Student: The target is a SKP1-like protein from Oryza: MRKHHNTRIRFFHVMITLKSSDGEPVEVTEASARISKVIGDKIDAGRGGEAIPLPHVDKKTLKKVIEYCDEHANENSDTDEQKEELKNWDKAFIDELDEDDGSFLFLVLLASSYLKIDGLLDLTYQRVADNSKAKTTEEIRKTFSTIEIELSDKEEEEQQQEEEIRPENV

The starting minibinder is: EKSKKKVVVGRYETVTDENGDEILVIMLEVYINDKLEFTIPLPFLLDDDGRVLEAVTPGSEDIEEILDLLAEQ

In silico complex, binder last:
């Protein structure tokens, strides 16, 4: 067992740095990043070396998007067993997104649309449709009004820690 | 480190297609700093009782037809 990472080059994993709307860096393999057509196009255009800013996706949402991309970047789903395992994983993944009042599910849906990740967009959209099945138009309006209100309430408290740290190091 | 504020507003329209099928379209409007940045249409097919039957997951051509119907209203 080797812990020196001497063989990292032989693993052919190219890492891409993404920068969330919060300004936080997130590392992802190139294979996972290319699940997003938007990020793939930026890799091809950006010459690969610089952090890729994603101004409309916060870090929490971006990490969940990357979890999906990592699982779907695995080489193939050629066998029936591999296809079934991926379906089970997708089911568990979407269940986790849908634990709250649906607001995080919507944030991931918006991110998948922005990043053009067709599989994730379809997965999230299908869950929204399933949650809406057999509801009347009026029940749908109530459901989405509640989500709309909750998303707008969380905007004011972020400035308390402006004073961060920056010790002297000149 | 000025924060951006993101607000999602759902709007709801119903259109009837050429066959008389009702489609509920939820328009998700995403505002950042009070400016509309995206709109994402989510169309759902309604059954004869006006209840959601299933998602409309067609190719982009069908979504564009739905958007055209909404614009004609």
């Amino acid at each position: 067992m080797r812990k020196h990472h001497n063989t990292r080059i032989r693993f052919f994993h190219v890492m891409i740095t993404l920068k969330s709307s919060d300004g936080e860096p997130v590392e992802v393999t190139e294979a996972s990043a290319r699940i997003s057509k938007v990020i793939g196009d930026k890799i091809d255009a950006g010459r690969g070396g610089e952090a890729i800013p994603l101004p409309h996706v916060d870090k929490k949402t971006l990490k969940k998007v990357i979890e999906y991309c990592d699982e779907h970047a695995n080489e193939n789903s050629d066998t029936d067993e591999q296809k079934e395992e991926l379906k089970n994983w997708d089911k568990a993944f979407i269940d986790e997104l849908d634990e709250d009042d649906g607001s995080f599910l919507f944030l991931v849906l918006l991110a998948s649309s922005y990043l053009k990740i067709d599989g994730l967009l379809d997965l999230t959209y299908q869950r929204v449709a399933d949650n809406s099945k057999a509801k009347t138009t009026e029940e749908i309006r109530k459901t989405f009004s509640t989500i709309e209100i909750e998303l707008s309430d969380k905007e004011e408290e972020e400035q308390q820690q402006e004073e961060e740290i920056r010790p002297e190091n000149v | 480190e000025k924060s951006k504020k993101k607000v999602v507003v759902g709007r709801y329209e119903t259109v009837t297609d050429e066959n008389g099928d009702e489609i509920l379209v939820i328009m998700l409007e995403v505002y950042i700093n009070d400016k509309l940045e995206f709109t994402i249409p989510l169309p759902f097919l309604l059954d004869d009782d006006g209840r959601v039957l299933e998602a409309v997951t067609p190719g982009s051509e069908d979504i564009e037809e739905i958007l055209d119907l909404l614009a004609e209203q």

Tutor: All structures here are computed, so every effect on binding is a prediction rather than a measurement.

Student: Binder V7 has no stable contact, and F44 rests on target Y125 and A129. Hypothetically, would V7F/F44W make binding worse or better?

Tutor: Neither, by prediction. F7 reaches target F106, L107 and L110, while W44 meets A129, S132 and F144. The binder shifts and its L28 leaves target F106, perhaps cancelling any gain. The starting design stays.

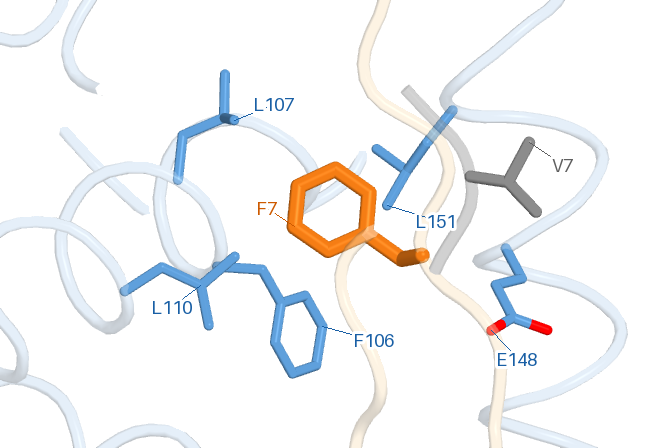
V7F, with the old binder overlaid on the new pose: old side chain gray, new orange, and target residues including F106, L107 and L110 blue. These views use one predicted model apiece and draw its polar contacts as dashes; the discussion ignores those that don't recur across predictions.

Student: Binder Y12 lies against target R141, and G50 grazes K135 through T137. Does the Y12W/G50E variant bind more tightly?

Tutor: No, it is predicted to bind just as tightly, so neither mutation is kept. W12 still meets target R141, and E50 only grazes T136 and T137. The added bulk seems to find little to hold.

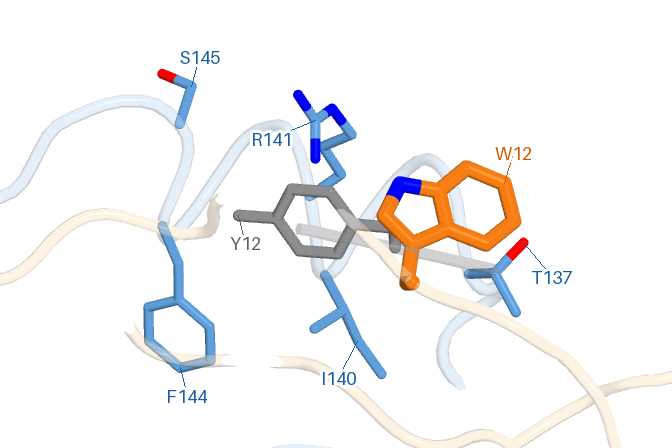
Y12W beside target I140, R141 and F144.

Student: Binder A55 touches target Y125, and Y12 touches R141. Is binding better with Y12F/A55V?

Tutor: No, about the same in the model. F12 keeps target R141 and V55 adds A129, but binder L24 and V52 lose contacts, possibly offsetting that. The starting design remains.

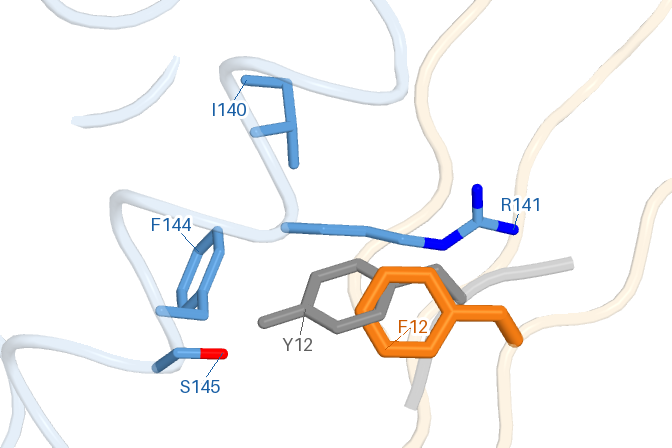
Y12F beside target I140, R141 and F144.

Student: Binder L28 sits on target F106, and A55 on Y125. Quick check on L28F/A55G: gain, loss, or wash?

Tutor: A predicted gain, making this the best design so far. On the second strand, F28 spans target F106, F144 and E148, while G55 only brushes Y125 and A129. A ring bridging two target aromatics is a plausible cause, though neither mutation is isolated.

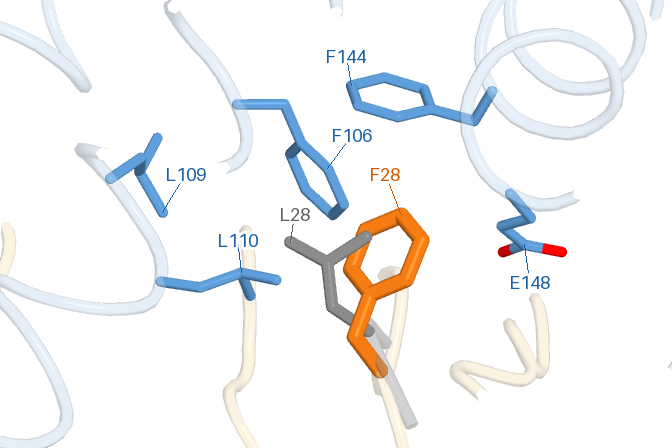
L28F among target F106, F144 and E148.

Student: Binder L24 touches target T137, while R51 lies along A134 through T136 and hydrogen-bonds to the A134 backbone. Does L24F/R51G hurt binding?

Tutor: Yes, it is predicted to hurt, and is dropped. F24 adds target I140 and R141, but G51 merely brushes K135. Losing arginine's packing and hydrogen bond may outweigh the new contacts.

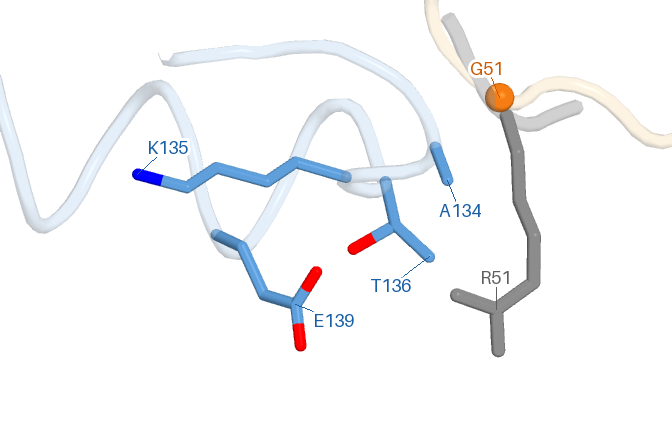
R51G beside target A134, K135 and T136.

Student: Binder R11 grazes target V170, and L24 rests on T137. Would R11M/L24I make binding worse or better?

Tutor: Worse, by prediction. M11 has no stable partner, and I24 keeps target T137. The shifted binder gains backbone bonds to target I149 and L151, but its I26, F28 and F38 each lose some packing, which may cost more.

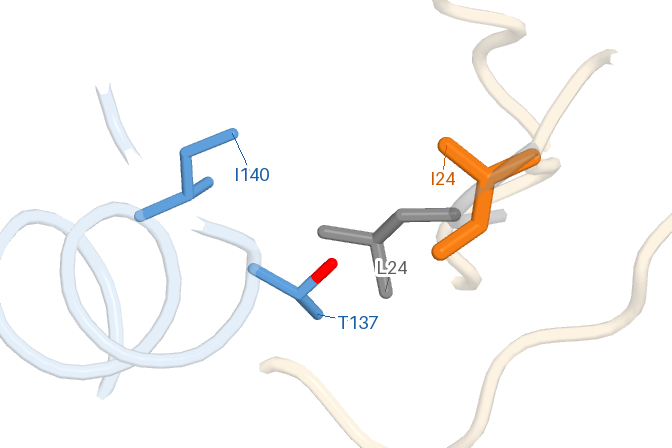
L24I near target T137 and I140.

Student: Binder V8 and R11 graze target E148 and V170 respectively; Y12 meets R141, and E37 meets H56. Does V8N/R11V/Y12L/E37Q bind more tightly than the best design so far?

Tutor: No, less tightly in the model. L12 and Q37 keep their partners, while N8 and V11 have none. Asparagine is a poorer strand former than valine and might unsettle the first strand, but the blame cannot be assigned.

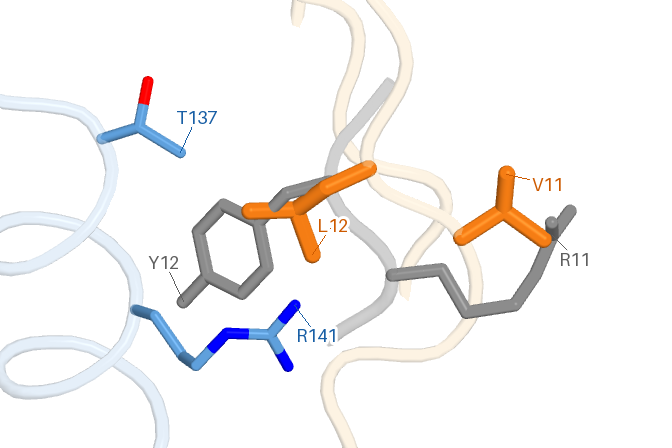
Y12L and R11V with target T137 and R141, the old binder overlaid on the new pose.

Student: Binder E1 and K5 lack stable contacts; Y12 touches target R141, and P58 touches Y125. Is binding better with E1N/K5R/Y12F/P58I?

Tutor: No, predicted binding is about the same, so nothing carries forward. R5 forms a salt bridge with target D58 and bonds to the H56 backbone, and F12 adds T137. Packing lost at binder I26, F28 and V52 may balance this.

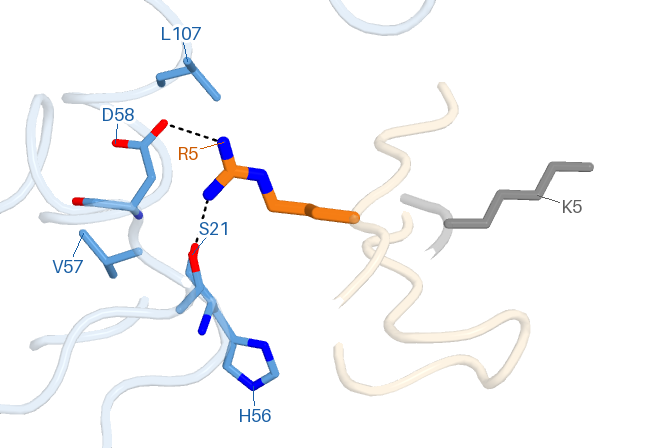
K5R near target H56 and D58, the old binder overlaid on the new pose.

Student: Binder F44 rests on target A129 and S132, and the V56 backbone bonds to target Y125. Is F44D/V56I a gain, loss, or wash?

Tutor: A large predicted loss. The binder cannot be placed reliably, so its new contacts are unknown. Burying a charged aspartate where a ring sat is probably costly, although V56I may contribute.

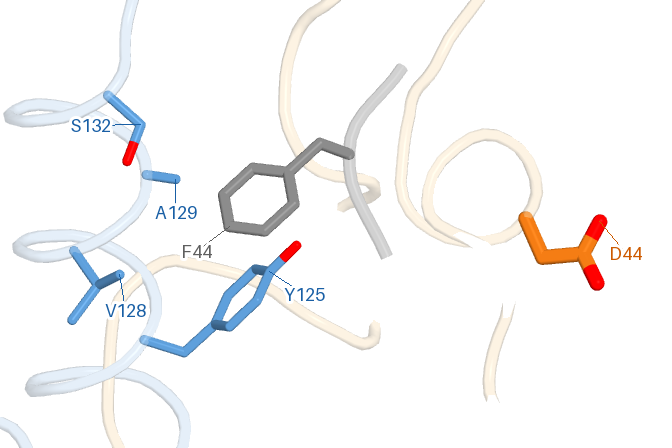
F44D overlaid on the earlier pose, near target Y125, A129 and S132.

Student: Binder K4 grazes target E155 and E156; Y12, I26 and P58 meet target R141, F144 and Y125 respectively. Does K4M/Y12F/I26M/P58I hurt binding?

Tutor: Yes, the prediction says it hurts. M4 makes only glancing contacts, F12 adds target I140, and M26 keeps F144. I58 now just brushes target Y125 and binder V56 loses its bond there, so a loosened loop may be responsible.

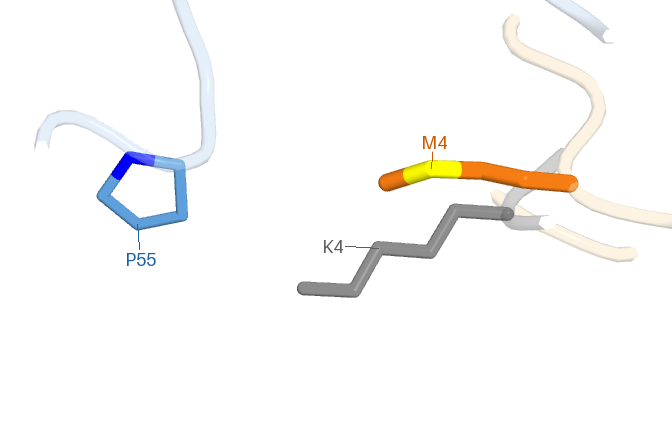
K4M near target P55.

Student: Binder K6 grazes target S152, G10 grazes E148, and G50 grazes K135 through T137. Binder P43 packs against target Y125 and bonds to it through the backbone. Would K6M/G10P/P43A/G50D make binding worse or better?

Tutor: Better, by prediction, and all four carry forward. M6 pairs backbones with target I149 and lies against I149 and L151, while binder K4 pairs with L151. P10 settles on target S145 and T146, A43 keeps the Y125 bond, and D50 hydrogen-bonds to T137. Strand pairing and the added polar anchor probably help, though individual shares are unknown.

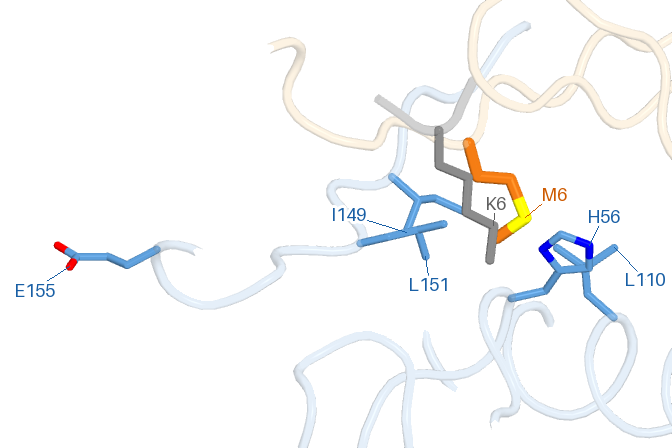
K6M beside target I149 and L151.

Student: Binder Y12 now touches target R141 and F144 and bonds to their backbones; I40 rests on target L110 and S113. Does the Y12F/I40L variant bind more tightly?

Tutor: Yes, more tightly in the model, so both stay. F12 gives up those bonds but adds target I140, and L40 moves onto L109. Hydrophobic fit may improve, but earlier combinations containing Y12F bring no gain, so I40L or the changed pose could matter.

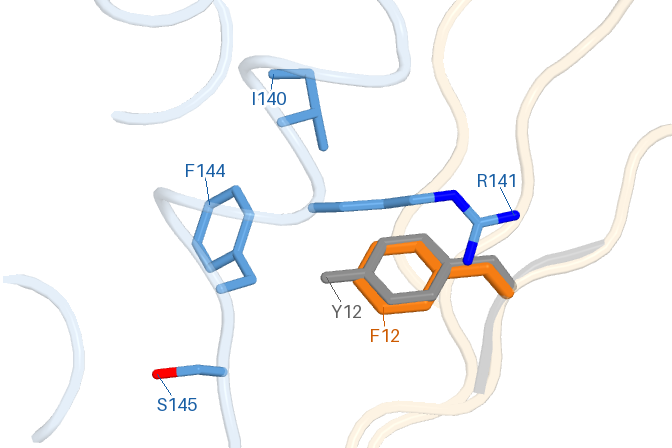
Y12F among target I140, R141 and F144.

Student: Binder K5 forms a salt bridge with target E148 and touches E150, while V9 grazes T146. Is binding better with K5L/V9Q?

Tutor: No, it is predicted to be about the same, and neither is kept. L5 trades the salt bridge for packing against target E148, and Q9 hydrogen-bonds to T146, apparently an even exchange.

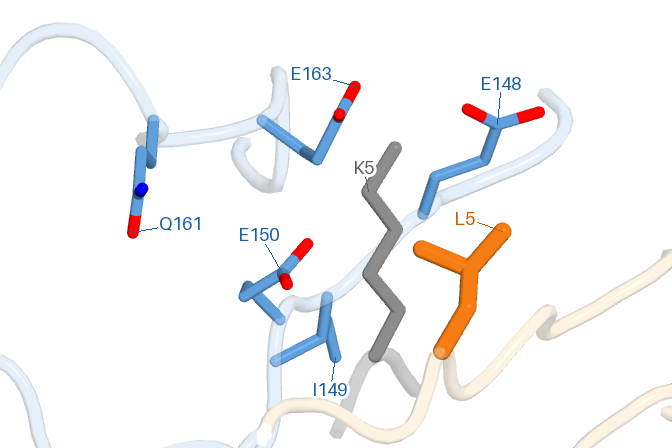
K5L beside target E148 and E150.

Student: Binder K4 pairs with and touches target L151, and L42 contacts L109 and Y125. Quick check on K4I/L42M: gain, loss, or wash?

Tutor: A predicted wash, so both are set aside. I4 preserves the contacts with target L151, and M42 swaps L109 for V128. The backbone pairing seems not to need lysine.

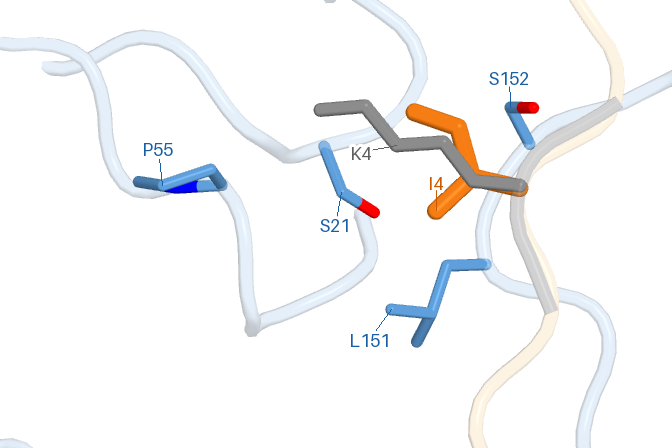
K4I near target S21, P55 and L151.

Student: Binder P10 sits on target S145 and T146, and the V56 backbone bonds to target Y125. Does P10E/V56T hurt binding?

Tutor: Yes, predicted binding suffers badly. E10 retains only target S145, and T56 loses the Y125 bond. Proline's rigidity and valine's nonpolar shape may hold these segments in place; either mutation could be responsible.

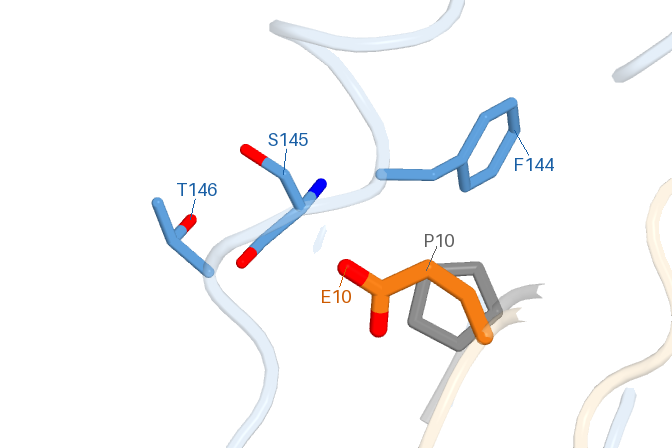
P10E beside target F144, S145 and T146.

Student: Neither E1 nor I63 of the binder has a stable target contact. Would E1N/I63Y make binding worse or better?

Tutor: Better, by prediction, and both carry forward. N1 remains free, Y63 in the helix just brushes target Y125, and binder F44 gains target I140. These small contact changes do not clearly explain the result.

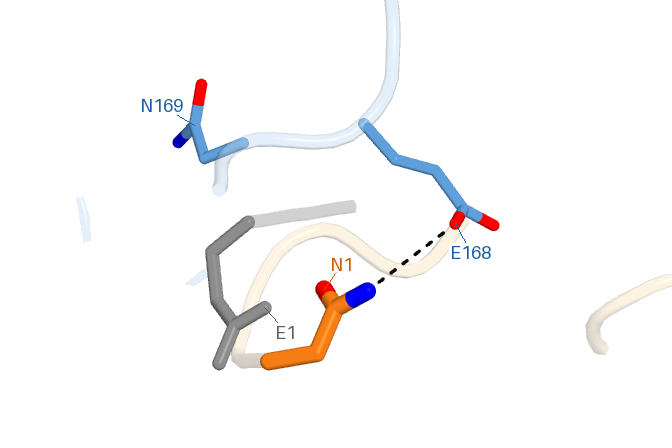
E1N with target E168 and N169, the old binder overlaid on the new pose.

Student: Binder K4 pairs with target L151, V7 grazes T146 through E148, and L42 touches Y125. Does K4I/V7K/L42M bind more tightly than the best design so far?

Tutor: Yes, more tightly in the model, and all three stay. I4 adds target S21, K7 lies along T146 and E148, and M42 adds V128. Lysine's long, positively charged side chain may suit target E148. The earlier neutral result for K4I/L42M points toward V7K, but the background now includes E1N/I63Y, so that remains an inference.

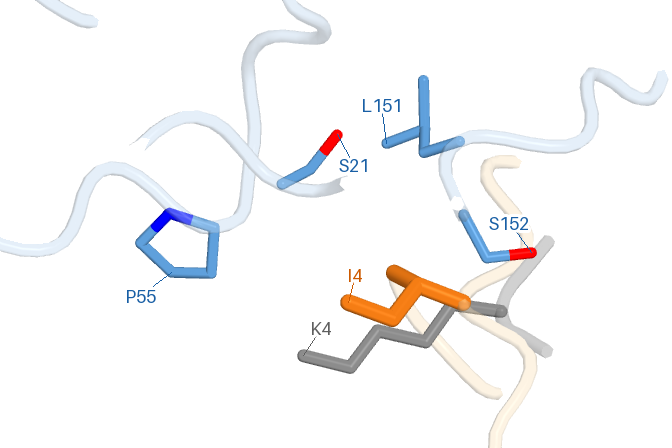
K4I beside target S21, L151 and S152.

Student: Which design is best overall?

Tutor: That one, with a confidently modelled interface and far better predicted binding than the start: NKSIKMKVVPRFETVTDENGDEILVIMFEVYINDKLEFTLPMAFLLDDDDRVLEGVTPGSEDYEEILDLLAEQ

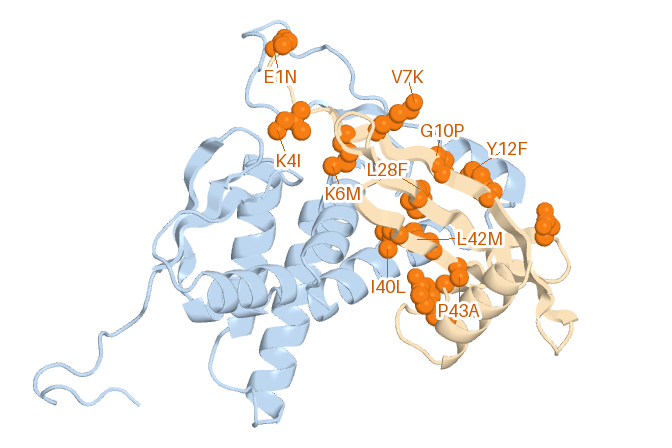
The final complex, with the target pale blue, the binder pale orange and side chains that differ from the start as orange spheres.

Student: What does this target want from a binder?

Tutor: The predictions favor a strand that pairs with the target's own: binder I4, M6 and V8 bond to the backbones of target L151, I149 and I147 and add nonpolar packing, with K7 and P10 alongside.

They also favor hydrophobic cover. The rings of binder F12 and F28 share target F144, with F28 reaching F106, while binder F38 and L40 cover target L109, L110, S113 and Y114. Binder M42 and F44 lie along the target helix from Y125 to S132. Polar anchors complete the interface: the binder's A43 and V56 backbones bond to target Y125, and its D50, R51 and V52 hold target A134 through T137.

The predictions argue against acidic residues at binder positions 10 and 44, glycine at 51, and replacing V56, though each warning comes from combined mutations. Extra bulk seems to offer little when it displaces packing elsewhere.